Client: The target is the nitrogen regulatory IIA component of a Rhizobiaceae PTS system: MKLQDFLPSENIVVGVQAGSKDQVLRLLAEIASKKCGLAAVDISKGLLDRERLGSTGIGDGIAIPHARFEELREPLCLCAKLAKPLDFDAMDGQPVDVVILLLSPANAGRDGLNMLSCVARKFRDERILPKIGQAGSAEEIYAILTS

The starting design is a 94-residue minibinder: QEEEIMEEIEEIKEEMIEMEENGEDDEEMDDFVIEFAEEFEEEIAEEHEDIKLTNLEDFVEDIIMFILFKGPKKEFGPEEMEDQLMAIFERLAQ

The two are predicted to dock like this:
């Protein structure tokens, strides 16, 4: 599985402005709602419920909020470059610059894990986030993530 | 229980190092980690029937995310990863 199999370029958003973790998750839930048809309040509730178990800010400026949804028929991935670093309660105590949102069907099974692993492995390359920081457009970010 | 989980995570990291040295690619690495996660989930579910299945799935996904994001050769801070995973696991068991 490759990142381009589930992250189309139109799902990349730049200049996202939010003052808190809750605010960015609600904003991304609104964007996701328009693309998948689930109610935004249900998406944000699922994401916030997941965050209460432990932050999805995995470190080095990256967060991968994710949740499973019974009514979702296909996965949905968004990539958000934040306008400025945001406190996400990340595991390394550092602010987050990029948020990768992943919504999975409840019955996705192994495909849900494959998408998470694909995202995590892509951002393990320490050169990726600095390149995204220098990017000025969604098209540039897409090229970085799919190269 | 905490020592057993961390011992398994260290064993997976050692195996991942060996796989890289043998020239196995990223997809083979992902398949290995995912198979480990599935077996680990079943083991925990059998030992901890009081944990909600969806919470257990979330914990296992976090393990996968952390292992693959950090990689087999990256050292975590002294308790950085271990403390986070154990805190999450303790909340699941409640």
């Amino acid at each position: 599985m490759k990142l381009q199999d589930f992250l189309p370029s139109e799902n990349i958003v730049v200049g996202v402005q939010a003052g808190s973790k809750d605010q960015v998750l609600r904003l991304l839930a609104e964007i996701a709602s328009k693309k998948c048809g689930l109610a935004a309040v249900d998406i944000s509730k699922g994401l916030l419920d997941r965050e209460r178990l432990g932050s999805t800010g995995i470190g080095d400026g990256i967060a991968i909020p994710h949740a499973r949804f019974e009514e979702l028929r296909e996965p949905l991935c968004l990539c958000a470059k934040l306008a400025k670093p945001l406190d996400f309660d990340a595991m390394d105590g550092q602010p987050v610059d990029v948020v990768i949102l992943l919504l999975s069907p409840a019955n996705a099974g192994r495909d849900g894990l494959n998408m998470l692993s694909c995202v995590a492995r892509k951002f393990r390359d320490e050169r990726i986030l600095p390149k995204i920081g220098q990017a000025g457009s969604a098209e540039e970010i897409y090229a970085i993530l799919t190269s | 229980q905490e020592e057993e989980i961390m011992e398994e995570i260290e064993e997976i990291k050692e195996e991942m190092i060996e796989m890289e040295e043998n020239g196995e690619d990223d997809e083979e690495m992902d398949d290995f980690v995912i198979e480990f996660a599935e077996e680990f989930e079943e083991e925990i579910a059998e030992e901890h029937e009081d944990i909600k299945l969806t919470n257990l799935e979330d914990f296992v996904e976090d393990i996968i995310m952390f292992i693959l994001f950090k990689g087999p050769k990256k050292e975590f801070g002294p308790e950085e990863m271990e403390d986070q995973l154990m805190a999450i696991f303790e909340r699941l068991a409640q």

How does it sit?

Consultant: Binder helix 3 lies across the site, with Met65 and Phe69 on a hydrophobic patch around target Ile58. Helices 2 and 4 flank it, and acidic binder residues pair with target Arg50, Arg68, Arg110 and Arg121. All structures and outcomes here are computed and would need experimental confirmation.

Client: Is there any predicted binding penalty from E38P?

Consultant: Yes, a large one. Binder Glu38 only grazes target Arg110 and Leu113, yet the mutant cannot be placed reliably. Proline probably disrupts helix 2.

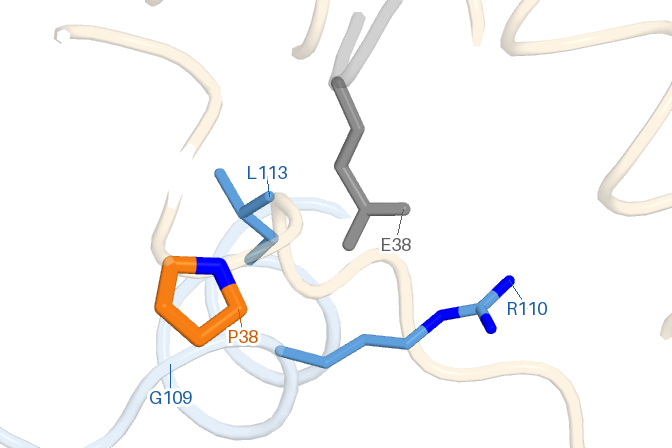
E38P overlaid on the earlier pose near target Gly109, Arg110 and Leu113, with the old side chain gray, the new orange and target residues blue. Each close-up shows one of several predicted models, with close polar atoms joined by dashes; only those that persist from model to model count as bonds in the text.

Client: Is the D31Q mutant modelled as tighter or looser than the start?

Consultant: Neither. A salt bridge to target Arg110 gives way to a hydrogen bond with target Asn114, apparently an even trade. The starting design stays.

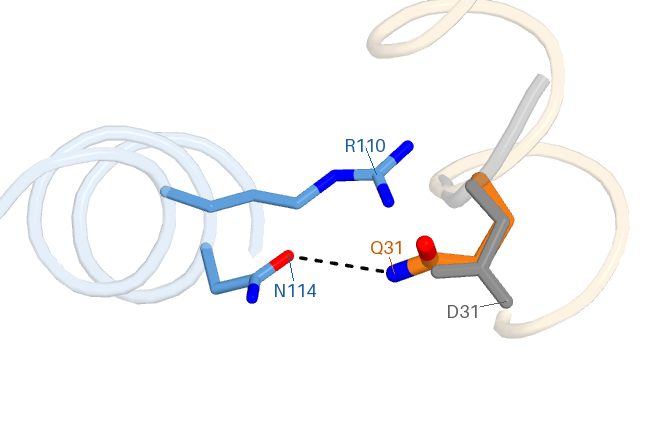
D31Q beside target Arg110 and Asn114.

Client: Imagine changing only I88K. How would predicted affinity compare?

Consultant: It is higher, and I88K is kept. In binder helix 4, Ile88 hardly reaches target Leu53 and Met91. Lysine rests against target Gly54 and hydrogen-bonds to the Ser55 backbone, so its length and polar tip seem to suit this loop.

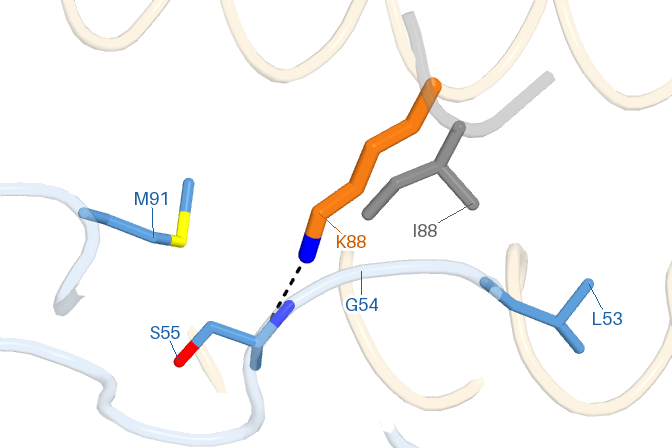
I88K with target Leu53, Gly54, Ser55 and Met91.

Client: What consequence does K73R have for computed binding?

Consultant: Essentially none, so it is not kept. Neither side chain in this binder loop holds a steady contact with the target.

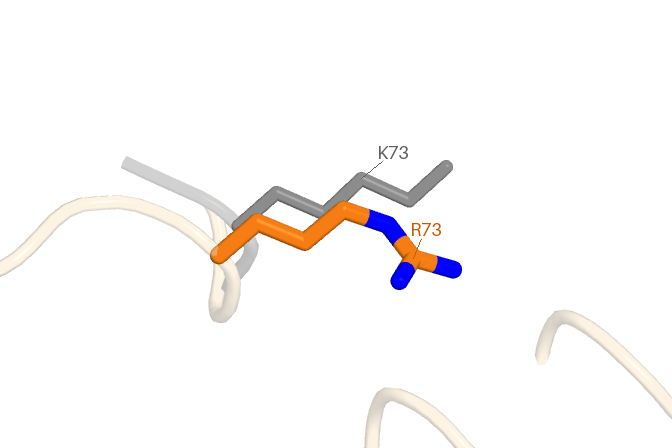
K73R, with no target residue near enough to draw.

Client: Evaluate E57W, F69E and R91L together: better, worse or equivalent?

Consultant: Far worse in prediction, with no reliable pose. The mutations remove binder Glu57's salt bridge to target Arg68, binder Phe69's packing around target Ile58, and the arginine that bonds to target Leu53's backbone. Putting a carboxylate in a hydrophobic patch beside target Asp60 looks costly, but no mutation is isolated.

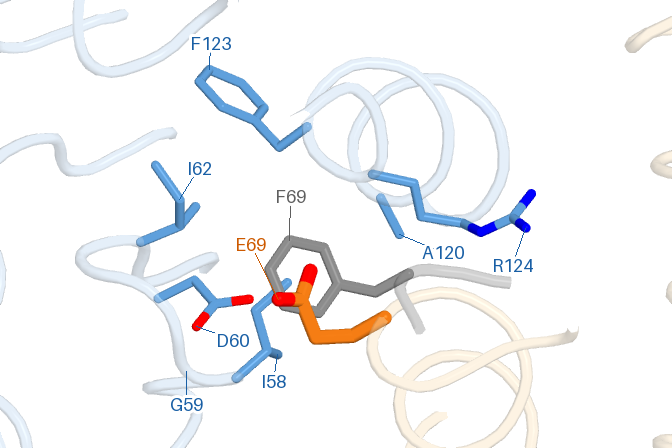
F69E among target Ile58, Asp60, Ile62 and Phe123.

Client: Does a mutant with D30Q, L68F and L85M lose or gain predicted affinity?

Consultant: It loses affinity. Binder Gln30 trades a salt bridge with target Arg121 for hydrogen bonds to Asn114, Ser117 and Arg121. Binder Phe68 lacks leucine's contacts with target Arg121 and Arg124, and binder Met85 only brushes target Met91, where leucine packed. Any of these could contribute.

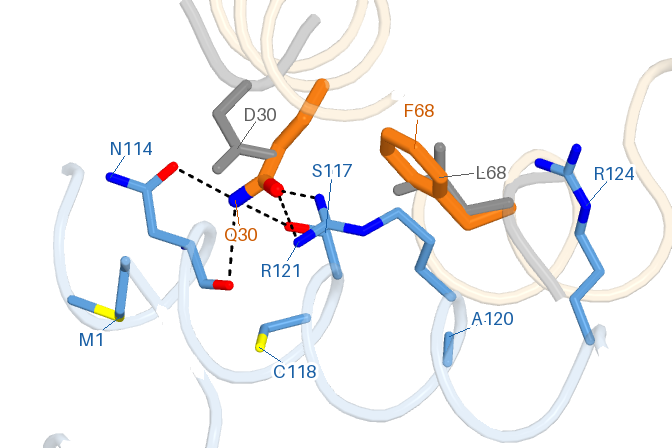
D30Q and L68F near target Asn114, Ser117, Arg121 and Arg124.

Client: Any expected binding penalty from E20I?

Consultant: None; it is a predicted bonus, and E20I joins I88K. This helix 1 position gives up a salt bridge to target Arg124 and lies against target Arg121, as binder Met29 now does. The arginine's aliphatic stem may welcome nonpolar neighbors.

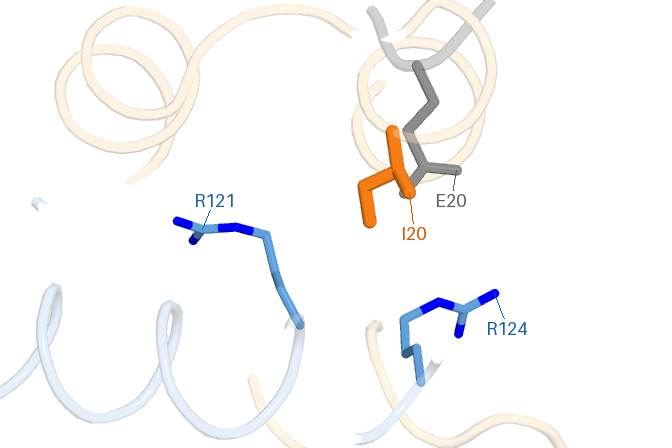
E20I near target Arg121 and Arg124, with the old binder overlaid on the new pose.

Client: Relative to the best design so far, is the E41D mutant modelled as tighter or looser?

Consultant: Much looser. Both acids in binder helix 2 form a salt bridge with target Arg110, so the contacts do not explain it. Aspartate's lower helix propensity might matter.

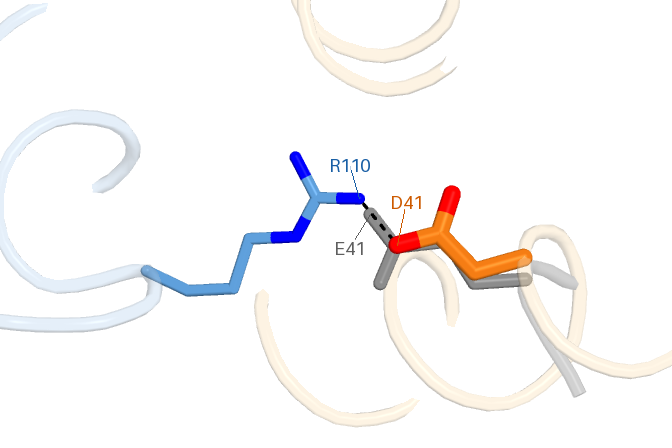
E41D beside target Arg110.

Client: Suppose the only differences are E38W and D58E. How would computed affinity compare?

Consultant: It is far lower. Binder position 38 just skims target Arg110 either way. Binder Glu58 keeps aspartate's contact with target Leu53 and adds Arg50, but loses the salt bridge to target Arg68. Its extra length may spoil that pairing, though the tryptophan could also be responsible.

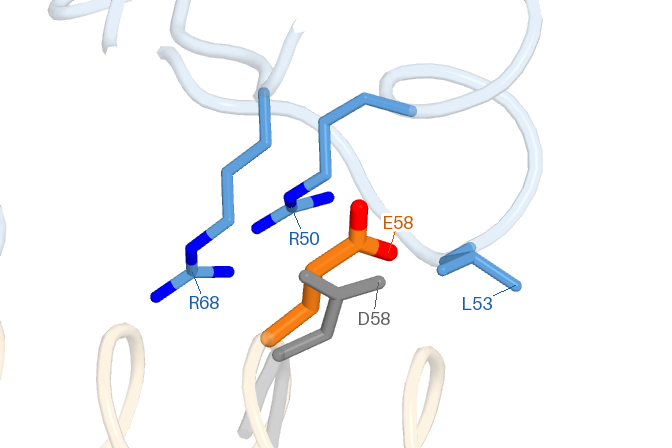
D58E with target Arg50, Leu53 and Arg68.

Client: What do I17R and D58N do to predicted binding?

Consultant: It becomes much weaker. Binder Arg17 loses isoleucine's faint contact with target Arg124, and neutral Asn58 cannot form the salt bridge to target Arg68. Both replacements of binder Asp58 lose that bridge, suggesting it matters, although neither comes alone.

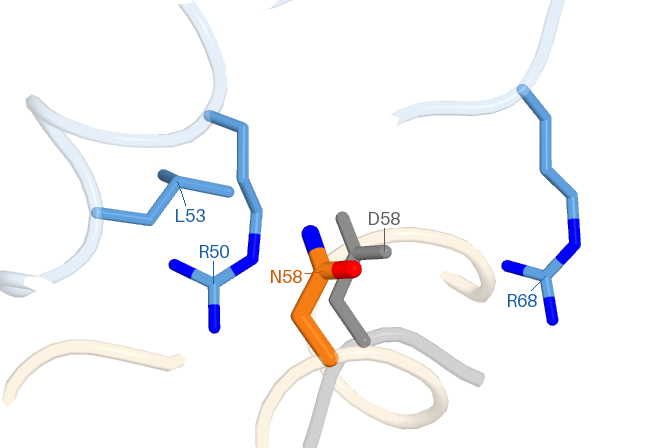
D58N with target Arg50, Leu53 and Arg68.

Client: How do D31N and L68A rate: better, worse or equivalent?

Consultant: They give a better predicted binder, and both are kept. Binder Asn31 brushes target Arg110 and Asn114, where aspartate by now has no steady contact. Binder Ala68 gives up packing against target Arg121 and Arg124, but retains Ser117, Ala120 and its own backbone hydrogen bond to Arg124. The pose shifts, perhaps because alanine lets helix 3 settle differently, but the credit belongs to the pair.

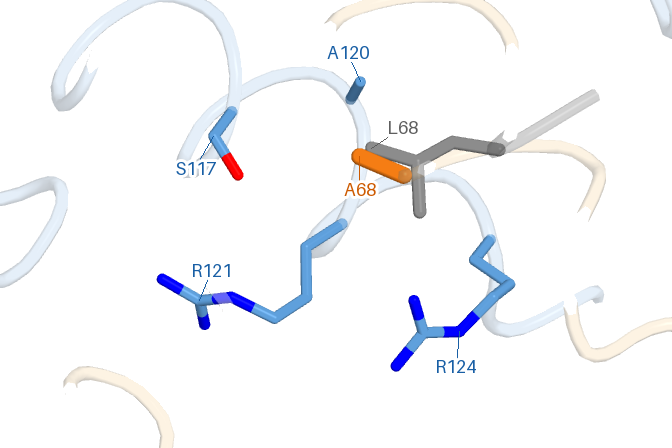
L68A facing target Ser117, Ala120, Arg121 and Arg124.

Client: Does the E61N mutant lose or gain modelled affinity?

Consultant: It loses a great deal. Binder Glu61 hydrogen-bonds to target His66 and forms a salt bridge with target Arg68. Asparagine touches target His66 and Leu116 but makes neither bond, presumably lacking the reach and charge.

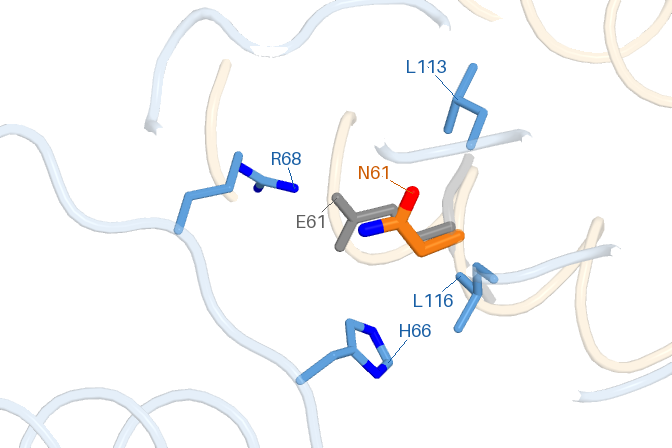
E61N among target His66, Arg68, Leu113 and Leu116.

Client: Does K73R carry a predicted penalty on the best design so far?

Consultant: Yes, a large one. Binder Lys73 now pairs with target Asp60 and leans on target Arg124, whereas arginine holds neither. Unlike before, the position has contacts to lose, which may explain the difference.

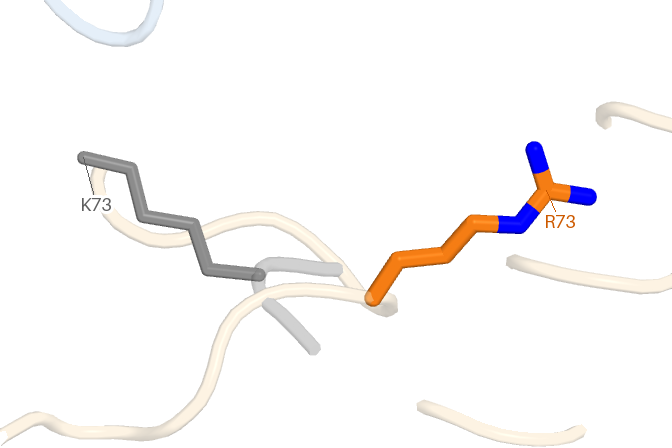
K73R, with the old binder overlaid on the new pose and no target residue close enough to draw.

Client: Is a mutant with I64V, M65I and R91S expected to bind more tightly or more loosely?

Consultant: More tightly in the model, and all three are kept. Binder Val64 retains target Ser117 but drops Leu113. Binder Ile65 retains target Ile58 and Leu116 but drops target Ile64 and His66. Binder Ser91 keeps only arginine's hydrogen bond to the target Leu53 backbone. Meanwhile, binder Glu61 gains target Leu113, and binder Phe69 gains target Ile62. Shorter side chains may let their neighbors fit better, though the effects cannot be separated.

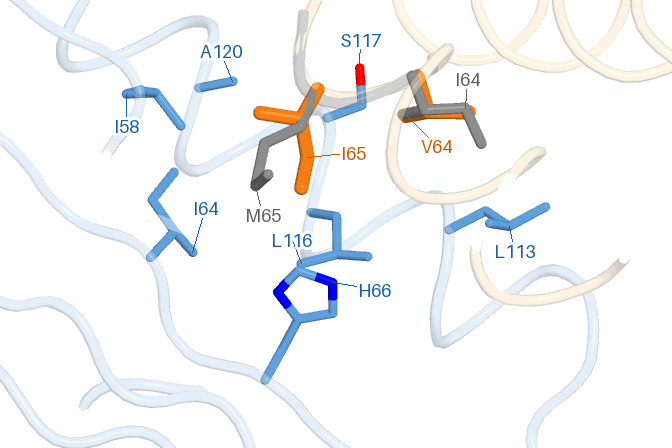
M65I and I64V near target Ile58, Leu113, Leu116 and Ser117.

Client: Imagine this design with only K73R added. How would predicted affinity compare?

Consultant: It is roughly unchanged, so lysine stays. Arginine preserves the contacts with target Asp60 and Arg124 and adds a salt bridge to target Glu126, without evident benefit.

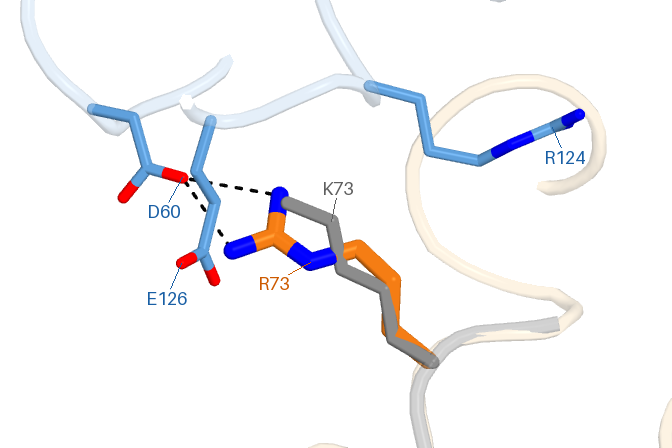
K73R with target Asp60, Arg124 and Glu126.

Client: What consequence do M29I, E35D and K73R have for computed binding?

Consultant: It becomes weaker. Binder Ile29 loses methionine's slight touch on target Arg121, binder Asp35 turns a glancing contact with target Arg110 into a salt bridge, and binder Arg73 keeps target Asp60 while bonding to the Arg124 backbone. These contacts do not readily explain the decline.

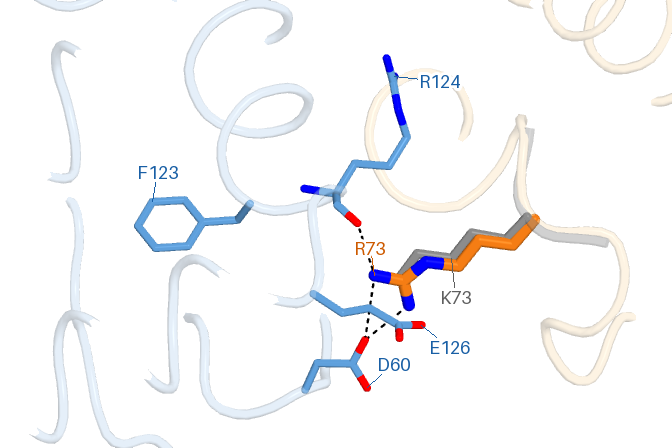
K73R near target Asp60, Phe123, Arg124 and Glu126.

Client: Which design comes out best overall?

Consultant: The one carrying E20I, D31N, I64V, M65I, L68A, I88K and R91S, predicted to bind far better than the start: QEEEIMEEIEEIKEEMIEMIENGEDDEEMDNFVIEFAEEFEEEIAEEHEDIKLTNLEDFVEDIVIFIAFKGPKKEFGPEEMEDQLMAKFESLAQ

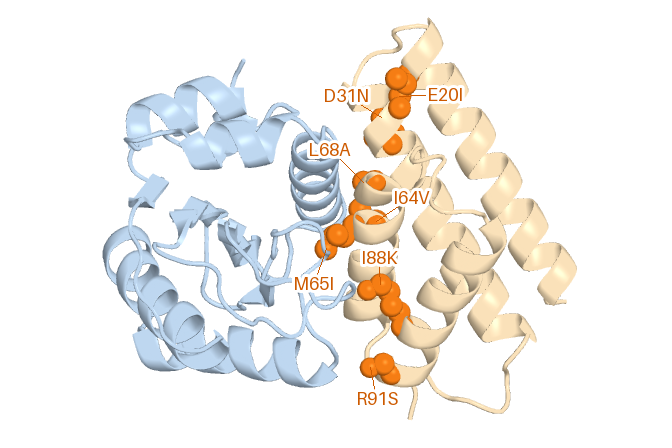
The final complex, with the target pale blue, the binder pale orange and side chains that differ from the start as orange spheres.

Client: What does this target want from a binder?

Consultant: The predictions favor a helix 3 that combines acids with hydrophobic packing. Binder Glu57, Asp58 and Glu61 surround target Arg68, binder Asp62 meets target Arg50, and binder Ile65 and Phe69 cover the patch around target Ile58. Alongside, binder Asp26 and Asp30 pair with target Arg121, binder Ile34 rests on target Leu113, and binder Lys73 reaches target Asp60.

On the binder, they also favor isoleucine at 20, lysine at 88 and, within the combinations tried, compact side chains at 64, 68 and 91. They disfavor proline at 38, aspartate at 41 and asparagine at 61, while arginine at 73 is neutral at best. Combined mutants suggest, less firmly, avoiding extra bulk at 68, an acid at 69 or replacement of Asp58.